The target is a DUF3168 domain-containing protein from Pseudomonadota.

Target sequence: MILRLDAVRERLIAHIPVLSRIGNAADFADLVEKDRLPQVTPAAFVSFGGLIGGQADVAAGMFRQHYSEGVAVVLMDRFQSDPRGDQALRDMSPMVGDVIDAVAGWGPDDAVGVFQLAQADLVGAKNGVLVFQIDFQLNDQLRITR

Starting minibinder sequence: SSIIERRRRAAREAGNKLKPGDTGRKIRLKDGRRLIVVAARMLSDDTWRVPSVVYDPDGKNAREASLIIDDSEVQ

This is the structural model for those sequences.
């Protein structure tokens, strides 16, 4: 199976019960359209990060190709006033750790590979909400009988 | 010289395009597509990877995409 967005979302739901909301990109877009940031935090949204094809091989009626699937997890949490910004990072660190612990080194049952951490950054603060972006990459293989 | 500096700052502010973590920002591309940015990651000085929800120019169709966008494509 390709596009493991739902598998990642389900993984987060099962392993991080403190997350009050775990949605997809459409759920996030609905909130933005209504000018409503998440009222209940911490919240996460799982978004498609792209596919990149790699080396391919054909033998004995089997097509095989390495590929990489990106998944972005956007983690949002409310913070109190923090003019220096250092308290917010410390408060958010355990939840970032929980997301990484849930996903890094794990792969869906139908995957050859596992997700790995690609990059993670605190990417914004807006209206008292911190935004942390955590990018994962799954290196997997297409296998198609021809 | 002061006029030139004000013009340069105004161009940067008016030409401010994508930034890391433009999560939740509504942007419009010069080809008429509209995006709700879920995430943005700079690939180079003027090129970005943008997980987003993308709307056709008429607004009727939406799709999730991970676009590679040159900053100059942003309106």
């Amino acid at each position: 199976m390709i596009l493991r967005l739902d598998a990642v979302r389900e993984r987060l739901i099962a392993h991080i019960p403190v997350l009050s909301r775990i949605g997809n990109a459409a759920d996030f877009a609905d909130l933005v359209e209504k000018d409503r940031l998440p009222q209940v935090t911490p919240a996460a949204f799982v978004s498609f990060g792209g596919l990149i094809g790699g080396q391919a091989d054909v033998a004995a009626g089997m097509f095989r190709q390495h590929y990489s699937e990106g998944v972005a997890v956007v983690l949002m949490d409310r913070f109190q006033s923090d003019p220096r910004g250092d308290q917010a990072l410390r408060d958010m660190s355990p939840m970032v750790g929980d997301v990484i612990d849930a996903v890094a080194g794990w792969g869906p049952d139908d995957a050859v590979g596992v997700f790995q951490l690609a990059q993670a950054d605190l990417v914004g603060a807006k209206n008292g909400v911190l935004v942390f972006q955590i990018d994962f990459q799954l290196n997997d293989q297409l296998r198609i009988t021809r | 010289s002061s006029i030139i500096e004000r013009r340069r700052r105004a161009a940067r502010e008016a030409g401010n395009k994508l930034k890391p973590g433009d999560t939740g920002r509504k942007i419009r591309l010069k080809d008429g597509r509209r995006l709700i940015v879920v995430a943005a990651r700079m690939l180079s000085d003027d090129t970005w990877r943008v997980p987003s929800v993308v709307y056709d120019p008429d607004g009727k169709n939406a799709r999730e995409a991970s676009l590679i966008i040159d900053d100059s494509e942003v309106q």

All structures and binding outcomes here are computational predictions, and none has been measured experimentally.

## Positions 36, 55 and 64

What does Ile36→His/Tyr55→Trp/Glu64→Gly do to the starting binder? The variant ranks lower, so the start remains the template, the best design so far and the basis for the next variant. Neither has a reliable pose on the target, so contacts cannot explain the effect of these strand substitutions.

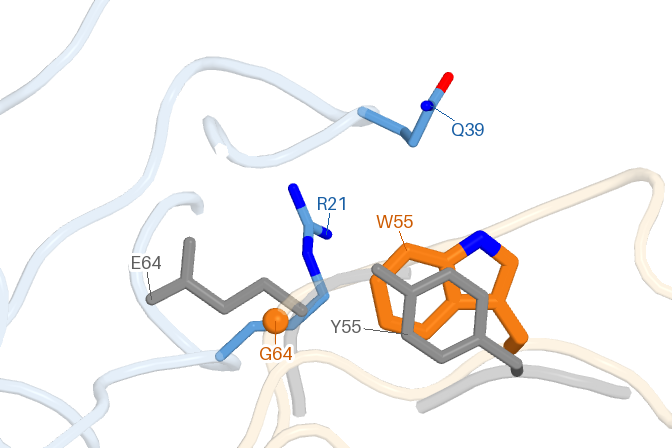
Glu64→Gly and Tyr55→Trp with target Arg21 and Gln39, the old binder overlaid on the new pose (old side chains gray, new ones orange, target residues blue). Only one of the repeated predictions is pictured each time, with dashes for its possible hydrogen bonds; a bond that most other predictions lack is treated as absent in the text.

## Positions 36 and 39

How does Ile36→Val/Ala39→Arg fare? It ranks below the template. A strand side chain shrinks and a loop gains a positive charge, but the binder's placement stays uncertain.

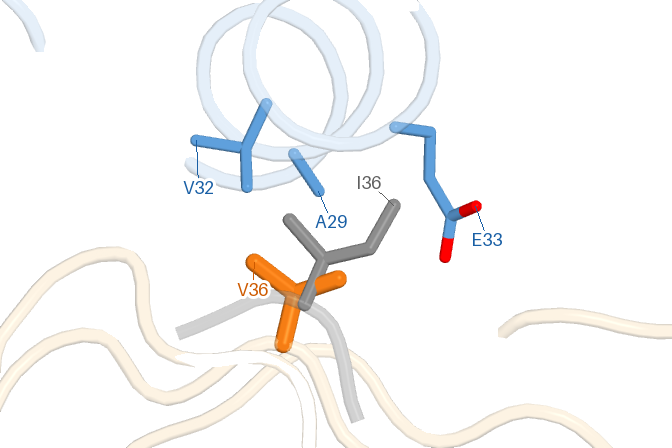
Ile36→Val with target Ala29, Val32 and Glu33.

## Positions 24 and 55

What comes of Gly24→Val/Tyr55→Ser? The ranking drops. The binder trades a flexible glycine for a branched residue in strand 1 and loses an aromatic ring in strand 4, without settling on the target.

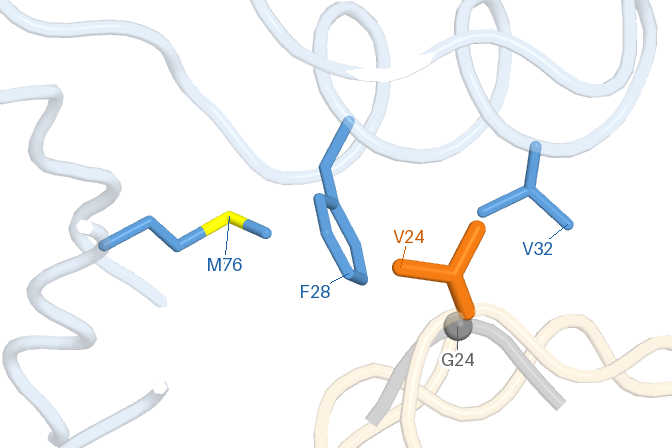
Gly24→Val with target Phe28, Val32 and Met76.

## Positions 41, 55 and 64

Does Arg41→Glu/Tyr55→Asn/Glu64→Ser change the ranking? Yes, it ranks lower. Reversing one charge and placing smaller polar residues on two other strands yields no dependable interface to interpret.

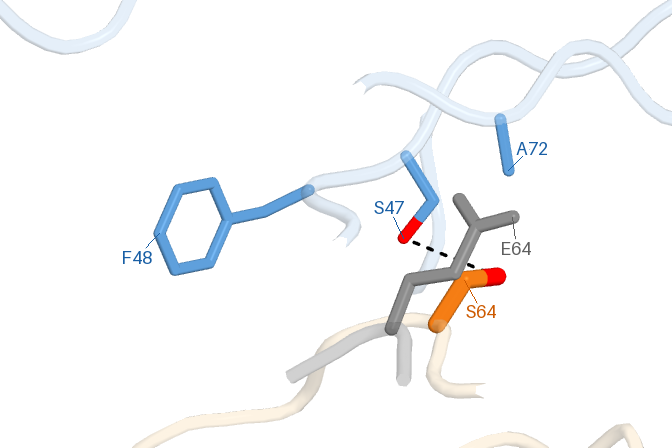
Glu64→Ser with target Ser47, Phe48 and Ala72, the old binder overlaid on the new pose.

## Positions 36 and 55

What happens with Ile36→Val/Tyr55→Ala? Trimming these two strand side chains lowers the ranking. The pose remains unresolved, and the start is still the template.

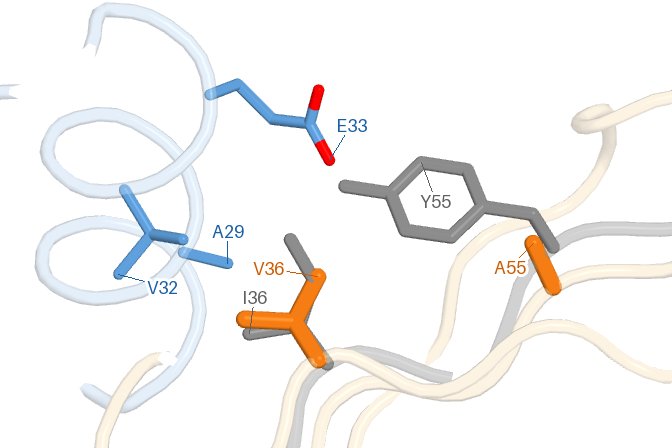
Ile36→Val and Tyr55→Ala with target Ala29, Val32 and Glu33.

## Positions 3, 7 and 65

Where does Ile3→Leu/Arg7→Ile/Ala65→Ser land? It ranks far higher and becomes the template. The binder now has a credible pose, with Leu3 and Ile7 of its first helix both resting against target Leu122. Binder Ser65, on strand 5, only grazes target Phe48.

Residues four apart share a helix face, so replacing the charged arginine plausibly creates a hydrophobic patch suited to the target's leucine. The substitutions arrive together, however, and none can take the credit alone.

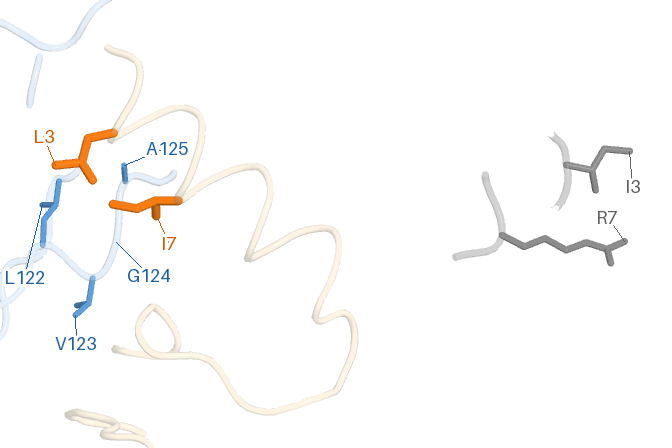
Arg7→Ile and Ile3→Leu with target Leu122, Val123, Gly124 and Ala125, the old binder overlaid on the new pose.

## Positions 11 and 62

How does Ala11→Asn/Ala62→Lys compare? It ranks higher, and both substitutions carry forward. Neither alanine contacts the target consistently. Now Asn11 on the helix hydrogen-bonds to the backbone of target Val123, while Lys62 on strand 5 forms a salt bridge with target Asp30.

Elsewhere, the backbone of binder Ser1 gains a hydrogen bond to target Asp86, and binder Ile7 and Arg8 settle against target Val123 and Ala125, respectively. The longer polar side chains appear to reach partners that alanine cannot, perhaps seating the helix better too.

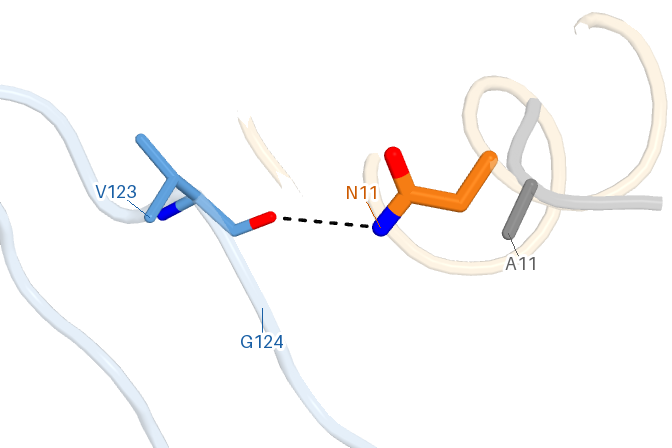
Ala11→Asn with target Val123 and Gly124.

## Positions 41, 64 and 66

What is the effect of Arg41→Gln/Glu64→Trp/Ser66→Trp? The variant ranks far lower and loses its defined pose. In the template, Arg41 forms salt bridges with target Asp121 and Asp135. Binder Glu64 lies against target Ala25 and Phe48, hydrogen-bonding to the latter's backbone, and binder Ser66 meets target Phe48 and Gly49. Neutral glutamine cannot keep the salt bridges, and the tryptophans may crowd the target's strand.

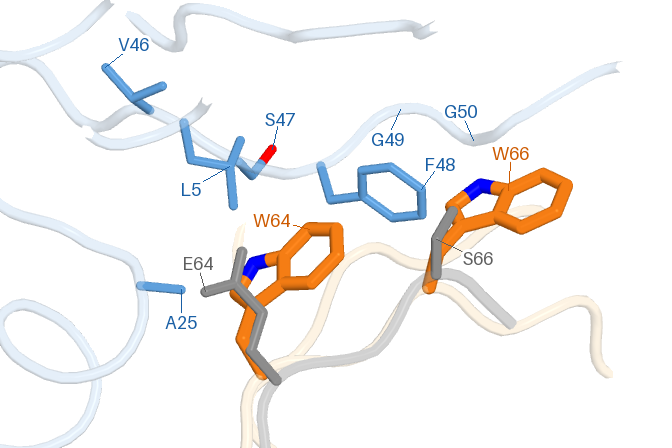
Glu64→Trp and Ser66→Trp with target residues including Ala25, Ser47, Phe48 and Gly49.

## Positions 8 and 21

What does Arg8→Leu/Gly21→Tyr bring? It ranks lower than the template. Binder Arg8 hydrogen-bonds to the backbone of target Ala125, whereas leucine, which has no side-chain donor, leans on target Leu122. In the binder's loop, Gly21 brushes target Val123, but tyrosine finds no lasting partner.

Binder Ser1, Leu3 and Ile7 also lose their respective contacts with target Asp86, Leu122 and Val123, suggesting that the helix sits less well.

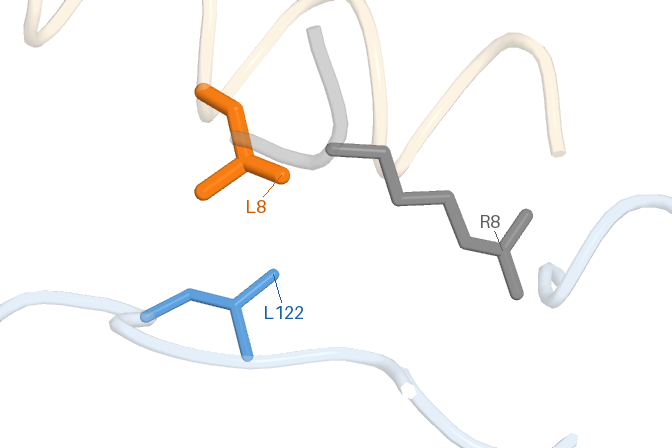
Arg8→Leu with target Leu122, the old binder overlaid on the new pose.

## Positions 11, 39 and 64

How does the binder take Asn11→Phe/Ala39→Asn/Glu64→Arg? Its ranking falls sharply, and its placement becomes uncertain. Phenylalanine cannot reproduce Asn11's hydrogen bond to target Val123. Binder Ala39, which sits against target Gln133, grows larger, and position 64 reverses its charge beside target Phe48. Any of these could contribute.

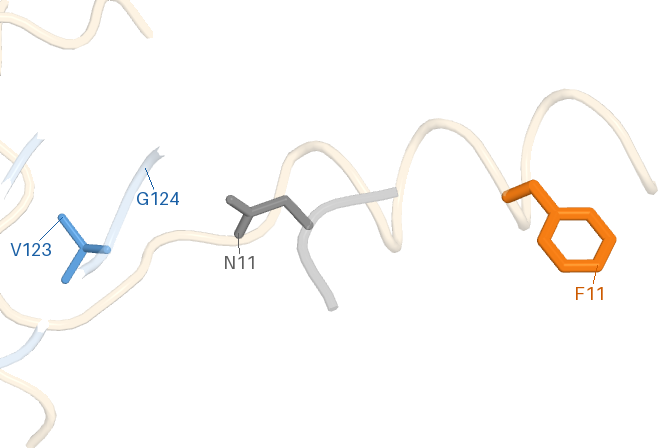
Asn11→Phe with target Val123 and Gly124, the variant overlaid on the earlier pose.

## Positions 1 and 41

What follows from Ser1→Gln/Arg41→Asn? This pair ranks much lower, with no trustworthy pose. Ser1 bonds to target Asp86 through its backbone, which glutamine could in principle also do. Asparagine, though, lacks the reach and charge that Arg41 offers target Asp121 and Asp135, making lost salt bridges a plausible but unproven cause.

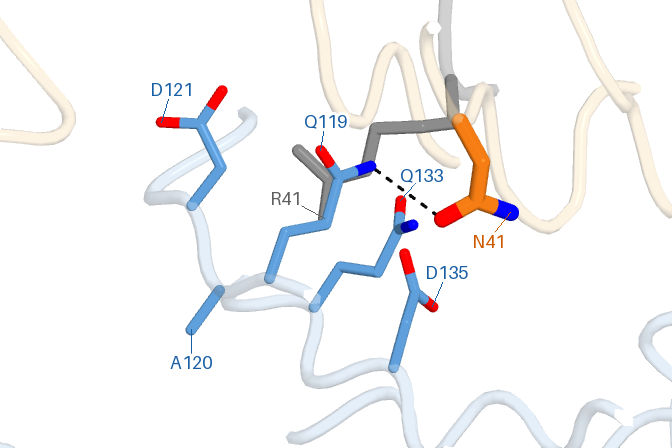
Arg41→Asn with target Gln119, Ala120, Asp121, Gln133 and Asp135.

## Positions 1 and 39

And Ser1→Asn/Ala39→Tyr? It ranks far below the template and no longer docks convincingly. Tyrosine may be too large for the spot where binder Ala39 meets target Gln133, although the change at the binder's tip, beside target Asp86, could also matter.

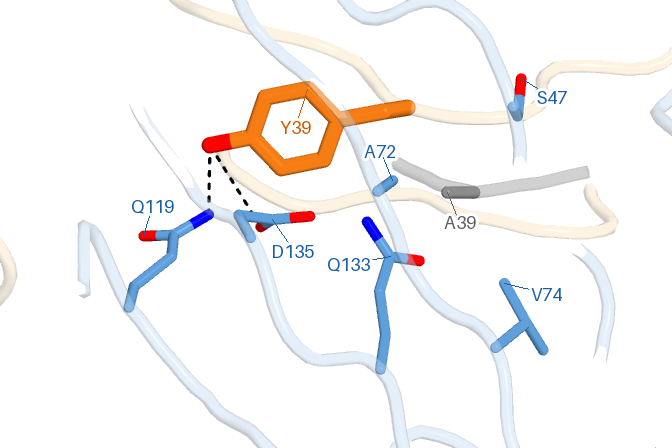
Ala39→Tyr with target residues including Ser47, Val74 and Gln133.

## Positions 42 and 73

Where does Met42→Pro/Glu73→Gln rank? It comes out higher and becomes the template. Neither position touches the target consistently, before or after. Binder Arg41, however, gains a hydrogen bond to the backbone of target Gln133 and now nestles against both Gln133 and Asp135.

Proline restricts the backbone and might help position the neighboring arginine on strand 3. That is an inference, since its effect is not separated from the loss of charge at loop position 73.

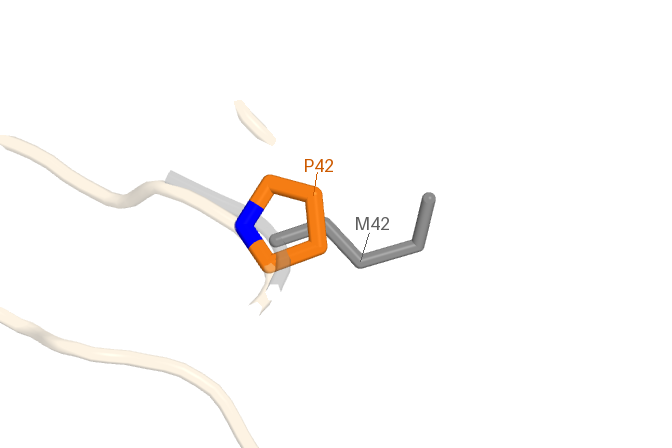
Met42→Pro, with no target residue close enough to be drawn.

## Positions 34 and 36

What does Arg34→Phe/Ile36→Phe do on strand 2? The result is a far lower ranking and an unsettled pose. Binder Arg34 has no regular target partner, but Ile36 fits against Ala29, Val32 and Glu33 on a target helix. A rigid ring may not fit there, and the change at 34 could affect the binder's own fold.

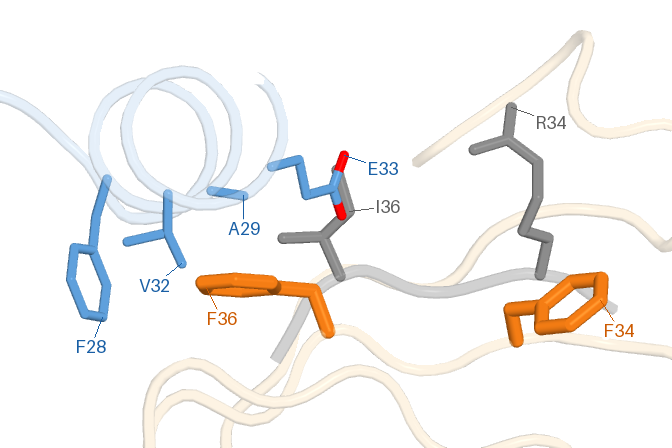
Ile36→Phe and Arg34→Phe with target Phe28, Ala29, Val32 and Glu33.

## Positions 23, 26 and 66

How does Thr23→Ile/Lys26→Trp/Ser66→Phe perform? It ranks much lower, though it keeps a pose. Ile23 retains threonine's contacts with target Phe28 and Val131, and Phe66 adds target Gly50 to serine's partners, Phe48 and Gly49. Trp26 rests on target Glu33, giving up lysine's contact with target Val32 and its salt bridge to Asp35.

Binder Ile7 and Asn11 also lose their hold on target Val123. The added hydrophobic bulk apparently cannot make up for these losses.

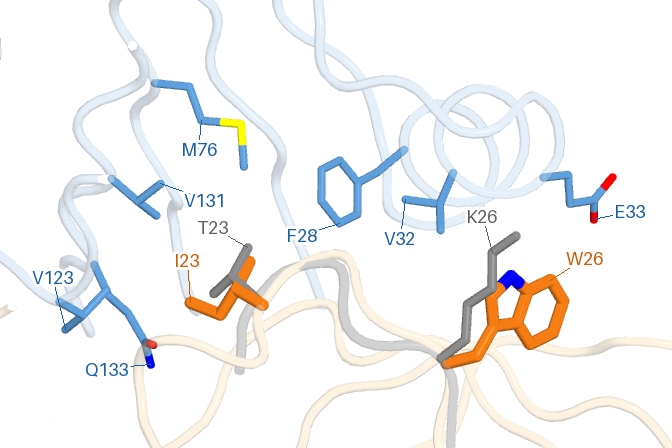
Thr23→Ile and Lys26→Trp with target residues including Phe28, Val32, Glu33 and Val131.

## Positions 38 and 49

What about Val38→Trp/Arg49→Thr? The ranking drops steeply, and no clear pose remains. In the template, Val38 tucks against target Phe28 and Ser47, while Arg49 only skims target Gly49, Gly50 and Ile52. Overfilling the valine's space is a reasonable explanation, though it is not tested alone.

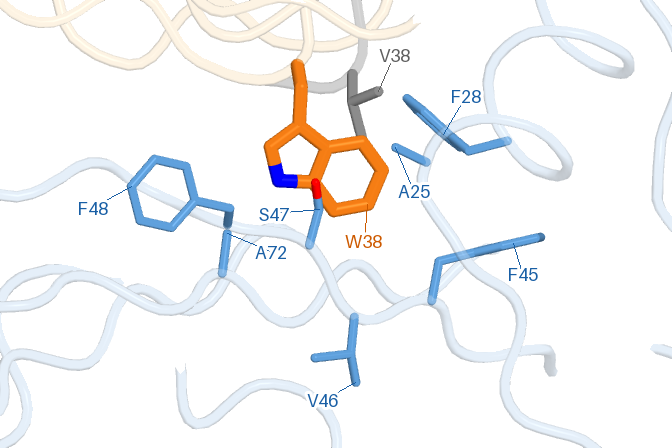
Val38→Trp with target residues including Ala25, Phe28, Ser47 and Phe48.

## Positions 24, 34 and 39

How does Gly24→Pro/Arg34→Met/Ala39→Val turn out? It ranks far lower and cannot be placed reliably. Binder Gly24 lightly touches target Phe28 and Val32, and proline could distort its strand. Valine may crowd target Gln133 where alanine fits, while position 34 has no consistent target contact to lose.

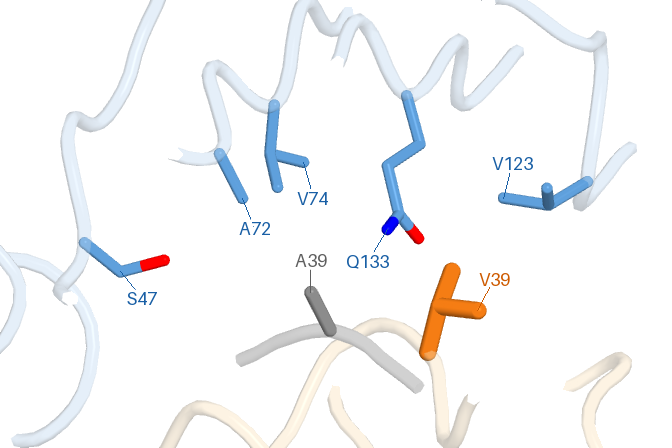
Ala39→Val with target residues including Ser47, Val74 and Gln133, the variant overlaid on the earlier pose.

## Positions 20 and 51

What happens with Pro20→Leu/Pro51→Lys? The variant ranks far beneath the template, with its pose in doubt. Binder Pro20 sits against target Val123, and Pro51 against target Phe48. These compact rings may supply both a close fit and a backbone shape that longer, flexible side chains do not preserve.

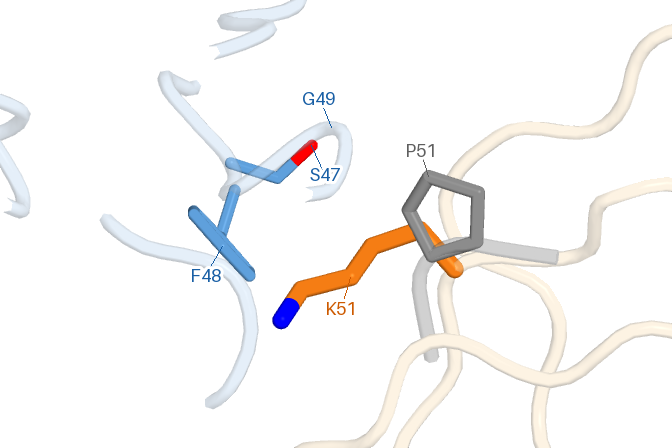
Pro51→Lys with target Ser47, Phe48 and Gly49.

## The resulting design

The best design carries Ile3→Leu/Arg7→Ile/Ala11→Asn/Met42→Pro/Ala62→Lys/Ala65→Ser/Glu73→Gln. It ranks far higher than the start, and its interface is predicted with confidence.

Final sequence: SSLIERIRRANREAGNKLKPGDTGRKIRLKDGRRLIVVAARPLSDDTWRVPSVVYDPDGKNKRESSLIIDDSQVQ

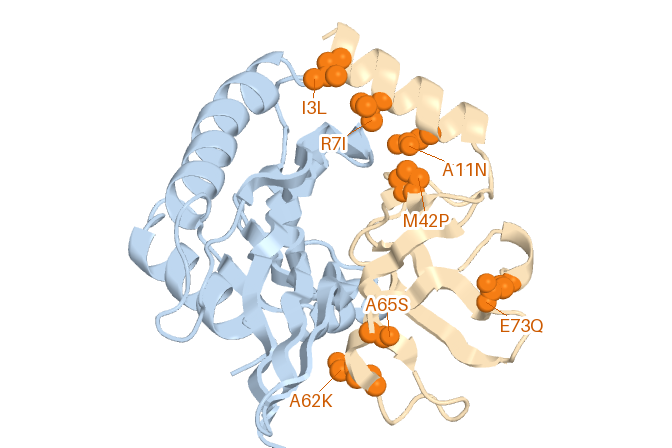
The whole final complex, with the target pale blue, the binder pale orange and side chains that differ from the start as orange spheres.

## What this target wants

The predictions favor a binder helix that combines aliphatic packing with hydrogen bonds. Leu3, Ile4 and Ile7 cover a patch including target Leu89, Leu122, Val123 and Leu130, while the donors Arg8 and Asn11 reach the target backbone at Ala125 and Val123.

On the binder's sheet, they favor positive side chains opposite the target's aspartates: Lys26 for Asp35, Lys62 for Asp30, and Arg41 for Asp121 and Asp135, perhaps supported by binder Pro42. Binder Tyr55 and Glu64 add hydrogen bonds to target Glu33 and the Phe48 backbone.

Elsewhere, compact side chains appear to fit best. Binder Thr23, Ile36, Val38 and Val53 line the target helix between Ala25 and Glu33, Ala39 meets target Gln133, Pro20 meets target Val123, and Pro51 and Ser66 contact target Phe48.

The predictions argue against enlarging binder positions 36, 38, 39 and 66, replacing the contacting prolines, or trading salt bridges and backbone hydrogen bonds for hydrophobic bulk. Because every variant combines substitutions, these preferences are inferred from patterns, and no single residue's share of the predicted binding is established.